# Pairing a minibinder with a strand of LptE

A proline sits in a loop beside an accessible β-strand of LptE, the LPS-assembly lipoprotein from Burkholderiales. That loop and strand formed the site for a 64-residue minibinder. All structures and binding effects described here were predicted by a model, and none is an experimental result.

Target sequence: MRAHFPSFARACAALLLTTTLATTLTACGFHLRGSDGAYNMPFSSIYLAFPDTSPLGNELKRNLRAGDKVVIAPKPEGAQARFEVLSEARNKAILSLNNLGRVREYLLSYTLVFQVRDATGNLLLGPTEITLRRNLAFSEEALLAKEGEEALLYRDMQSDLVQQIMRRLAALKAQ

Starting binder: MIKEIKIKDYTFRLYKEGEFIHFEMENKDESNSFYIFADDVDEMYERLLKEFPKFVKEYIEKNQ

Here is the predicted structure of the unmutated complex.
Amino acid sequence: MRAHFPSFARACAALLLTTTLATTLTACGFHLRGSDGAYNMPFSSIYLAFPDTSPLGNELKRNLRAGDKVVIAPKPEGAQARFEVLSEARNKAILSLNNLGRVREYLLSYTLVFQVRDATGNLLLGPTEITLRRNLAFSEEALLAKEGEEALLYRDMQSDLVQQIMRRLAALKAQ
Amino acid sequence: MIKEIKIKDYTFRLYKEGEFIHFEMENKDESNSFYIFADDVDEMYERLLKEFPKFVKEYIEKNQ
Repeated sequence: MRAHFPSFARACAALLLTTTLATTLTACGFHLRGSDGAYNMPFSSIYLAFPDTSPLGNELKRNLRAGDKVVIAPKPEGAQARFEVLSEARNKAILSLNNLGRVREYLLSYTLVFQVRDATGNLLLGPTEITLRRNLAFSEEALLAKEGEEALLYRDMQSDLVQQIMRRLAALKAQ
Repeated sequence: MIKEIKIKDYTFRLYKEGEFIHFEMENKDESNSFYIFADDVDEMYERLLKEFPKFVKEYIEKNQ
């Protein structure tokens, strides 16, 4: 079969392909900055009391920076808000057993207790506990995986936790 | 300098790294963990007194 498409048809196909590629890039960028992630924070600077190596702290930083309206203070002095972690805990417990007494399911829990202070040390948000839970079905084959389902579930819980923190931070001025 | 104590299957660590004092409790496979980060000893003491008993109580209740 010879390619007998008119020059017009080829130009239309190229235009459609280019337009499709451009719209996917725009949509991808739009989704990454997303209106659902566009929180209106009641402060312009915040100090995050996390070690530099904290995965939770780093993810929270990225989400706060995405709004372009909040500066992450490098030190607590002078920050309009101070985010303080009181405790962070993870727990894996047996949820159910099969008829042979072997584990059928685990319950994964990820708990954060935090508070928020203003620049003068007064509480903007008193001690607040968030607990996230996921069921993990037992799989002997997952024991051989480099990144097992358990690690993915904790990562998902961490991302959910960050979004819950963002919503609570945005609500501080609604007082 | 890391201070480390092992009790049964759990390891407790208390140390200063960077600007934080760290309290860590983990079991062998890290399936149970509890962490506190504090700016100084007074904050660590206060947070341990308030938060660790709550963790222990919830752990005991969950495993009954």

In the starting model, the binder's fourth strand paired with the target through backbone hydrogen bonds, from binder S31, S33 and Y35 to target K92, R90 and E88, respectively. Binder F20, H22 and F37 gathered around the target's proline, P51, while the binder's helix lay against target L86, S87 and A89. Each step was compared with the current lead, initially this design. Residues belong to the binder unless marked as the target's.

## Step 1: Y35->N/I36->E

Y35->N/I36->E greatly underperformed in silico, and no reliable binding arrangement emerged. Y35 had paired with target E88, and I36 had rested against target S87. Asparagine and glutamate both favor a strand less than the residues they replaced, so the pairing segment may have been destabilized. The starting design was kept.

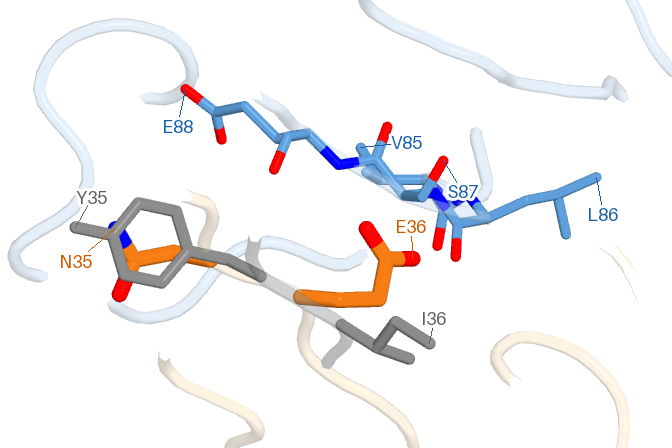
Y35->N/I36->E superimposed on the earlier pose near target V85 to E88, with old side chains gray, new ones orange and target residues blue. Throughout, dashed lines are the polar contacts of just the one model drawn; the text counts only contacts that most of the models share.

## Step 2: F37->R

With F37->R, predicted binding was reduced, and the substitution was dropped. The phenylalanine ring had covered target P51 and V85, whereas the arginine variant could not be placed with any certainty. In this background, a flexible, charged side chain was apparently a poor replacement on that nonpolar patch.

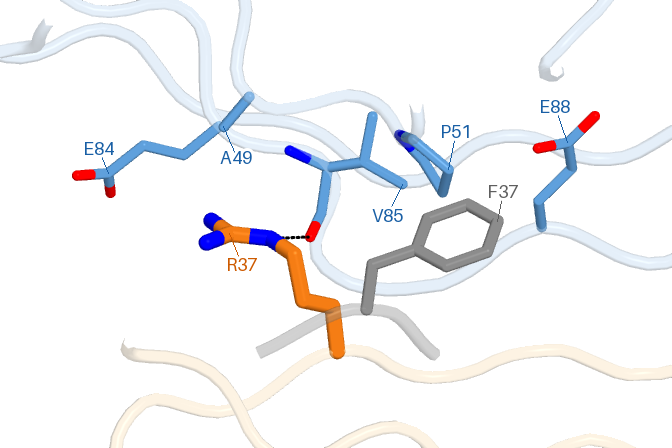
F37->R with target A49, P51, E84, V85 and E88.

## Step 3: S31->A/F34->Y

S31->A/F34->Y gave a far poorer predicted binder, without a dependable pose, and was discarded. S31 had both paired with and leaned against target K92, and F34 had touched target S87. One substitution removed a hydroxyl and the other added one, but their effects could not be separated.

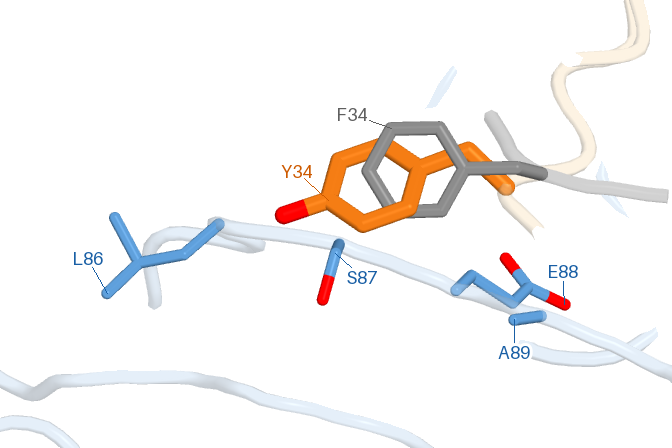
F34->Y beside target L86 to A89.

## Step 4: F20->I/Y35->Q/R47->E

F20->I/Y35->Q/R47->E was expected to be a much weaker binder and was also set aside. F20 had covered target A49, F50 and P51, Y35 had paired with target E88, and R47 had hydrogen-bonded to the backbone of target V85. Isoleucine offers less surface than phenylalanine, and glutamate cannot donate arginine's hydrogen bond. Either loss might help explain why no clear complex was modelled.

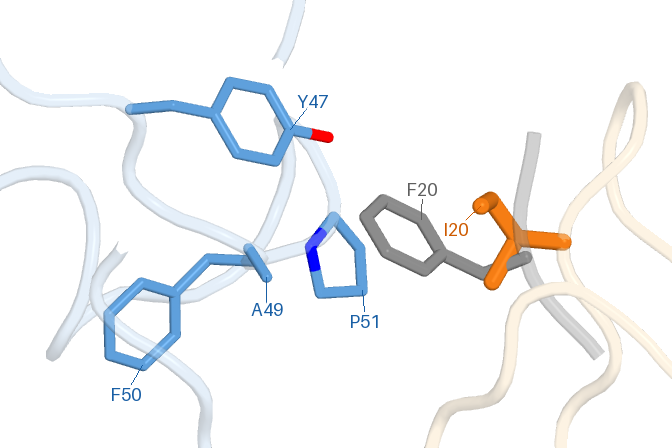
F20->I superimposed on the earlier pose, with target Y47, A49, F50 and P51.

## Step 5: R47->L/E51->Q/K54->A

Predicted binding fell sharply with R47->L/E51->Q/K54->A, leaving the current lead in place and the variant's position uncertain. On the helix, R47 had contacted target V85 and L86, E51 had lain against target L86, S87 and V113, and K54 had formed a salt bridge with target E129. Removing these charges together may have weakened the helix's hold or disturbed the binder itself.

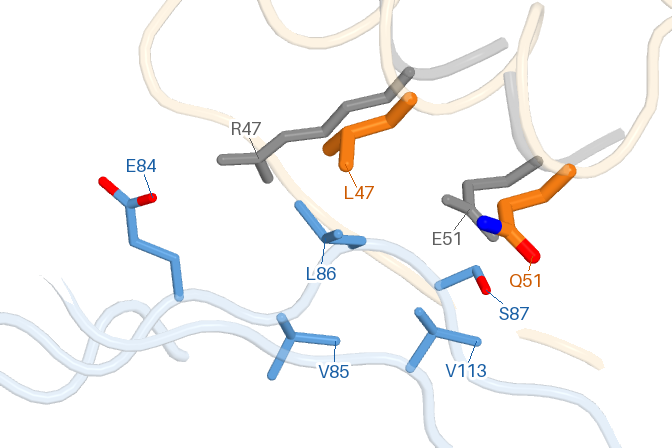
E51->Q and R47->L superimposed on the earlier pose, with target E84 to S87 and V113.

## Step 6: N32->L/F34->H/Y35->R

N32->L/F34->H/Y35->R left predicted binding essentially unchanged and was not adopted. L32 still touched target N91 but could not keep asparagine's hydrogen bond. H34 hydrogen-bonded to target S87 and met target A89, while R35 added a salt bridge to its backbone pairing with target E88. These gains may have been offset as I36 and E51 lost their packing against target S87.

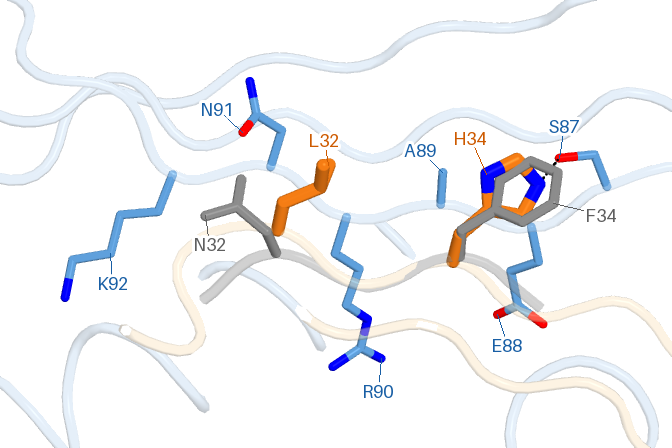
F34->H and N32->L along target S87 to K92.

## Step 7: F34->L/Y35->I

F34->L/Y35->I performed about as well in silico as the current lead, which was retained. L34 only grazed target S87, E88 and A89, but I35 preserved the pairing with target E88, and E51 gained a hydrogen bond to target S87. Neither aromatic ring appeared essential to the pairing.

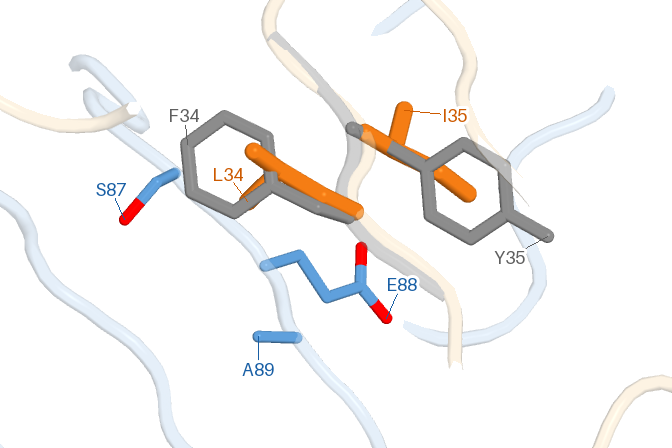
F34->L/Y35->I opposite target S87, E88 and A89.

## Step 8: Y35->A

Y35->A produced a better predicted binder and became the current lead. Alanine kept the backbone bond to target E88, which had been tyrosine's only steady contact. Elsewhere, N32 stopped packing against target N91, and K54 lost its salt bridge to target E129. The contacts did not explain the gain, though the bulky ring may have been an awkward fit.

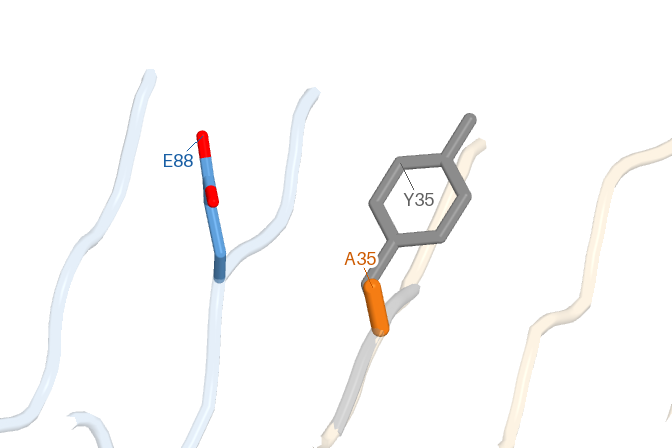
Y35->A beside target E88, with the two binders superimposed.

## Step 9: F34->K/A35->L/F37->R

F34->K/A35->L/F37->R underperformed in silico and was not carried forward. The binder shifted, with K34 meeting target A89 and L35 still paired to target E88. R37 gave up phenylalanine's contact with target P51 but hydrogen-bonded to the backbone of target A49, V85 and L86. The new bonds apparently did not make up for the losses, which included I36's packing on target S87 and D39's salt bridge with target R82.

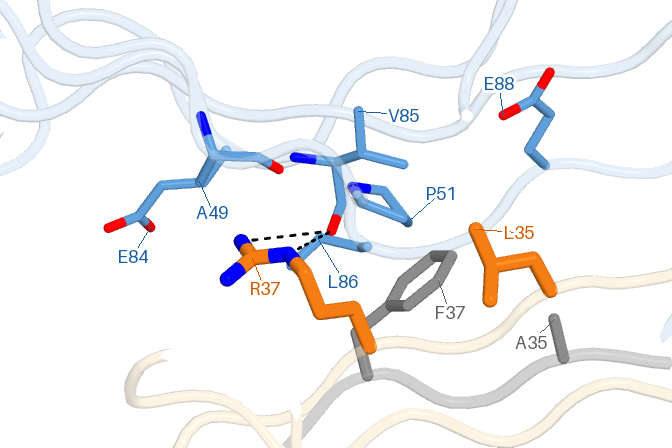
F37->R and A35->L near target A49, P51, E84, V85, L86 and E88, with the two binders superimposed.

## Step 10: S31->P/N32->I/A35->I

S31->P/N32->I/A35->I was a much poorer predicted binder, had no convincing pose and was rejected. The original residues had hydrogen-bonded to target K92, N91 and E88, respectively. Proline lacks a backbone NH and tends to interrupt strands, making it a plausible cause, although it was not tested alone.

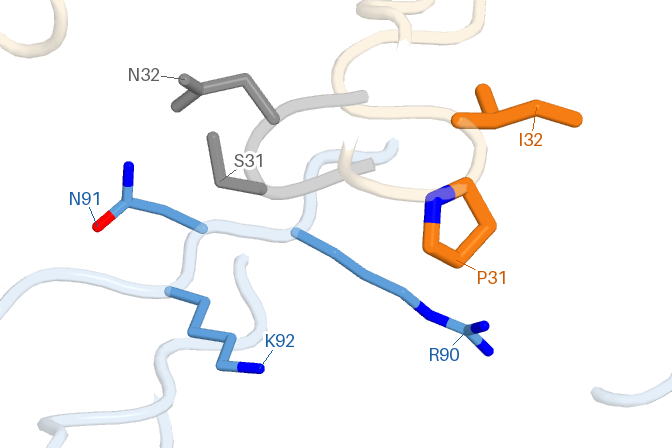
S31->P and N32->I superimposed on the earlier pose, with target R90, N91 and K92.

## Step 11: Y59->F

Y59->F strongly reduced predicted binding, so tyrosine stayed. This helix residue had only brushed target N91, yet without its hydroxyl the complex could no longer be modelled reliably. So faint a contact did not account for so large an effect.

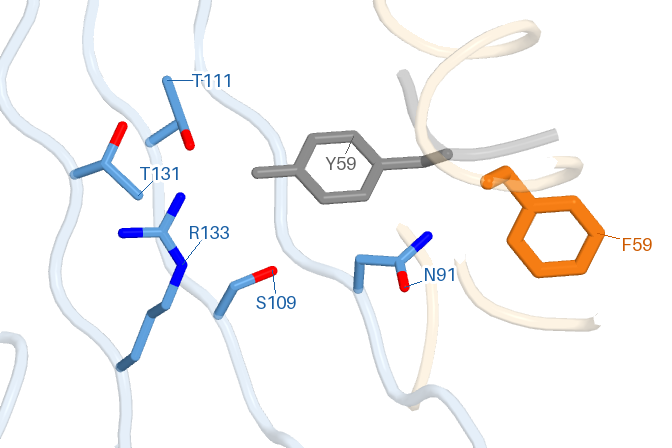
Y59->F with target N91, S109, T111, T131 and R133.

## Step 12: S31->F/S33->F

S31->F/S33->F fell far behind the current lead in silico and was abandoned. The serines had paired with target K92 and R90, and the variant found no settled position. Alternating residues point to the same face of a strand, so two large rings may have crowded that face and obstructed pairing.

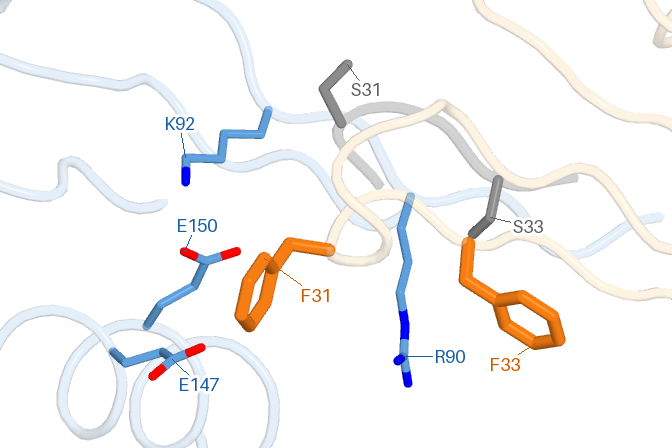
S31->F/S33->F superimposed on the earlier pose, with target R90, K92, E147 and E150.

## Step 13: F34->Y/D39->P

With F34->Y/D39->P, the design was expected to be a weaker binder, and the current lead stood. Y34 kept the contact with target S87 and also reached target A89, but P39 could not maintain aspartate's salt bridge to target R82. Packing by I36 on target S87 and by E51 on target L86 disappeared too. Together, these losses may have outweighed the tyrosine's wider reach.

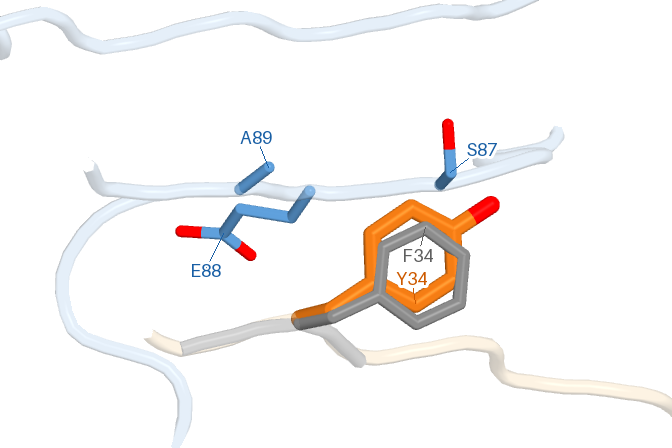
F34->Y against target S87, E88 and A89.

## Step 14: E30->I/A35->L

E30->I/A35->L outperformed the current lead in silico by a wide margin and replaced it. E30 had made no steady contact, whereas I30 lightly touched target K92, A93 and I94. L35 kept alanine's backbone bond and added packing against target P51 and E88.

The binder also shifted. E17 now rested on target P51 and hydrogen-bonded to target T53, while H22 left the proline and N32 lost its bond to target N91. Nonpolar, strand-compatible side chains and the new loop contacts plausibly contributed. Neither substitution could be credited alone, and L35 had also appeared in the unsuccessful step 9.

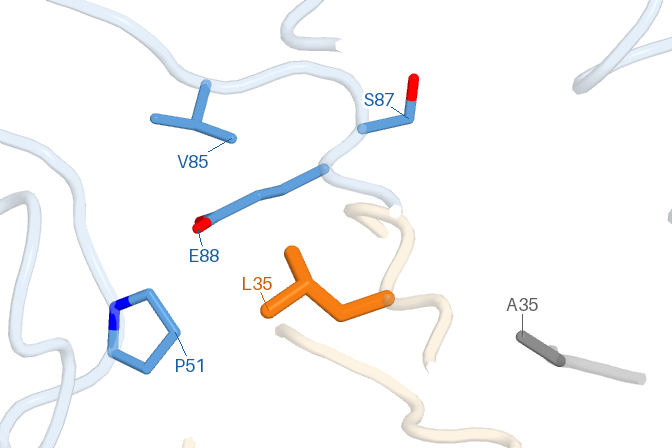
A35->L among target P51, V85, S87 and E88, with the two binders superimposed.

## Step 15: L14->N/F34->M

Predicted binding was greatly reduced by L14->N/F34->M, and neither substitution was kept. M34 retained phenylalanine's contact with target A89 but not with target S87. E17 loosened its hold on target T53, and D29 stopped packing against target Y106. Position 14 had no steady target contact in either design, so any harm from asparagine was probably indirect, perhaps through the binder's fold.

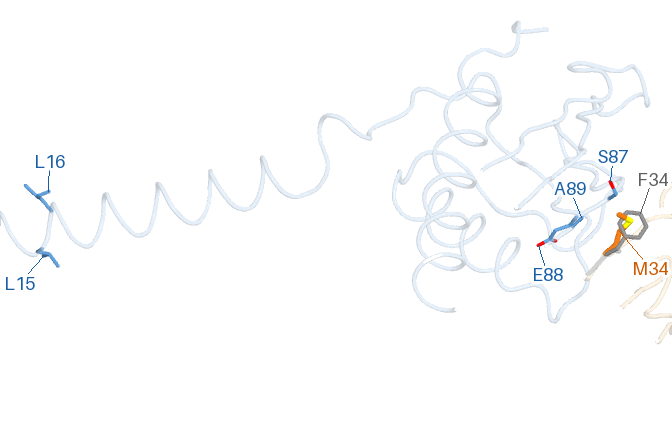
F34->M with target L15, L16, S87, E88 and A89.

## Step 16: N32->Y

N32->Y made a far poorer predicted binder and was not retained. Asparagine had been only in glancing contact with target R90 and N91, and the tyrosine variant lacked a trustworthy pose. The larger ring may not have fitted among the neighbors it had in this design.

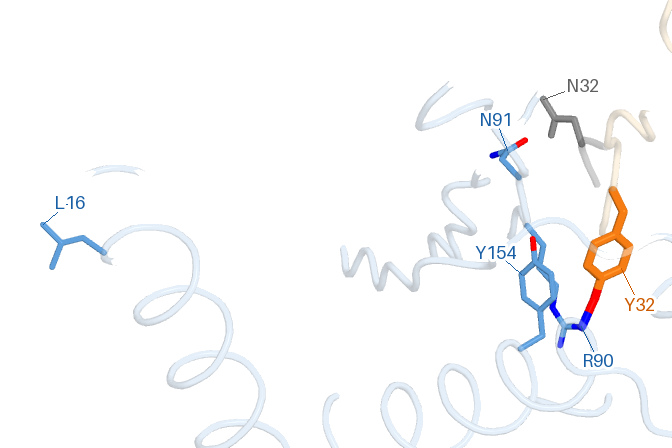
N32->Y with target L16, R90, N91 and Y154.

## Step 17: S31->T/L48->F/K54->Q

S31->T/L48->F/K54->Q underperformed in silico, so the current lead was unchanged. T31 preserved the backbone bond to target K92, and positions 48 and 54 had no steady target contact before or after. The interface offered no evident explanation for the decline.

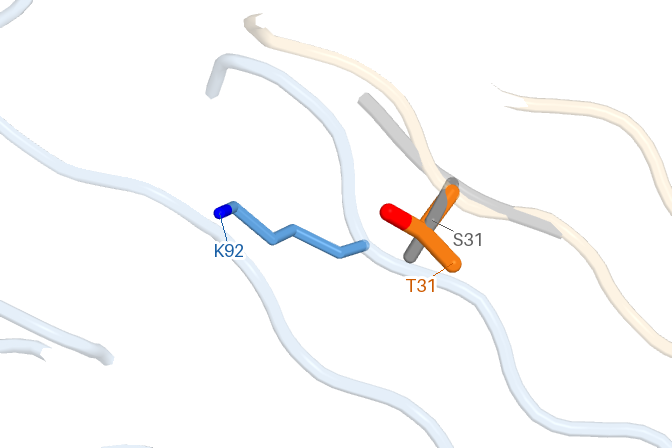
S31->T beside target K92.

## Step 18: N32->Y/F34->K/F37->R

N32->Y/F34->K/F37->R improved predicted binding and became the current lead. Y32 packed against target N91, which asparagine had only skimmed, and K34 kept the contact with target A89 while releasing target S87. R37 preserved the backbone pairing and packing that F37 had by then made with target L86, and also reached target V85. E17 and D29 lost packing on target T53 and Y106, respectively.

Each of these substitutions had appeared in a poorer predicted binder before. Replacing the ring at 34 with a flexible lysine may have made room for Y32 on the same face of the strand, but no variant isolated that effect.

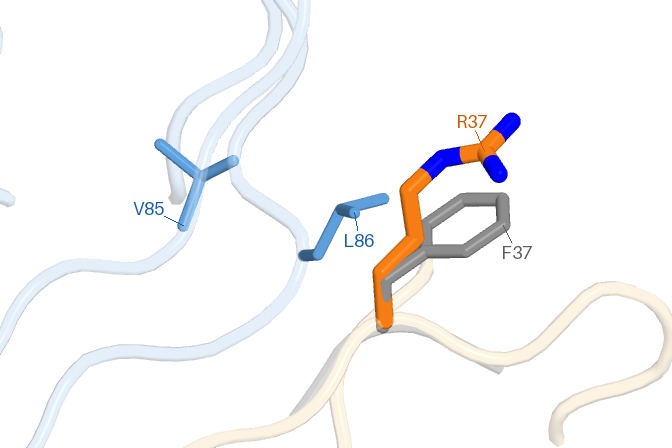
F37->R against target V85 and L86.

## The resulting design

The design from step 18 was the best overall and was expected to be a much stronger binder than the start, with a confidently modelled interface. It carried E30->I, N32->Y, F34->K, Y35->L and F37->R.

Final binder: MIKEIKIKDYTFRLYKEGEFIHFEMENKDISYSKLIRADDVDEMYERLLKEFPKFVKEYIEKNQ

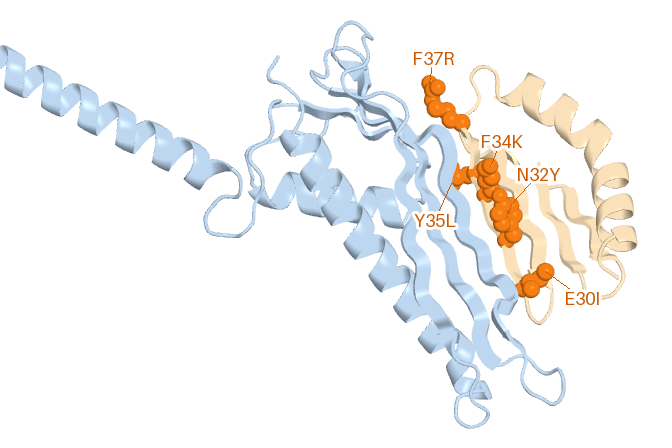
The whole final complex, with the target pale blue, the binder pale orange and side chains that differ from the start shown as orange spheres.

## What the target wants from a binder

The predictions favored a strand whose backbone at positions 31, 33, 35 and 37 paired with target K92, R90, E88 and L86. Small serines suited 31 and 33. At 35, alanine outperformed tyrosine, and leucine did better still when accompanied by isoleucine at 30, which ultimately packed against target I94. The best design also used F20 to cover target F50, P51 and V85, and the polar E17 and D29 to hydrogen-bond to target T53 and Y106.

Tyrosine at 32 against target N91, lysine at 34 against target A89 and arginine at 37 against target V85 and L86 were favored as a set. Introduced singly, Y32 and R37 each reduced predicted binding.

The predictions argued against removing the hydroxyl of Y59 and, less directly, against proline or bulky rings in place of the pairing serines, a polar residue at 14, or stripping several charges from the helix. Added hydrogen bonds and salt bridges did not by themselves ensure better predicted binding, which appeared to depend on how neighboring side chains fitted together along the paired strand.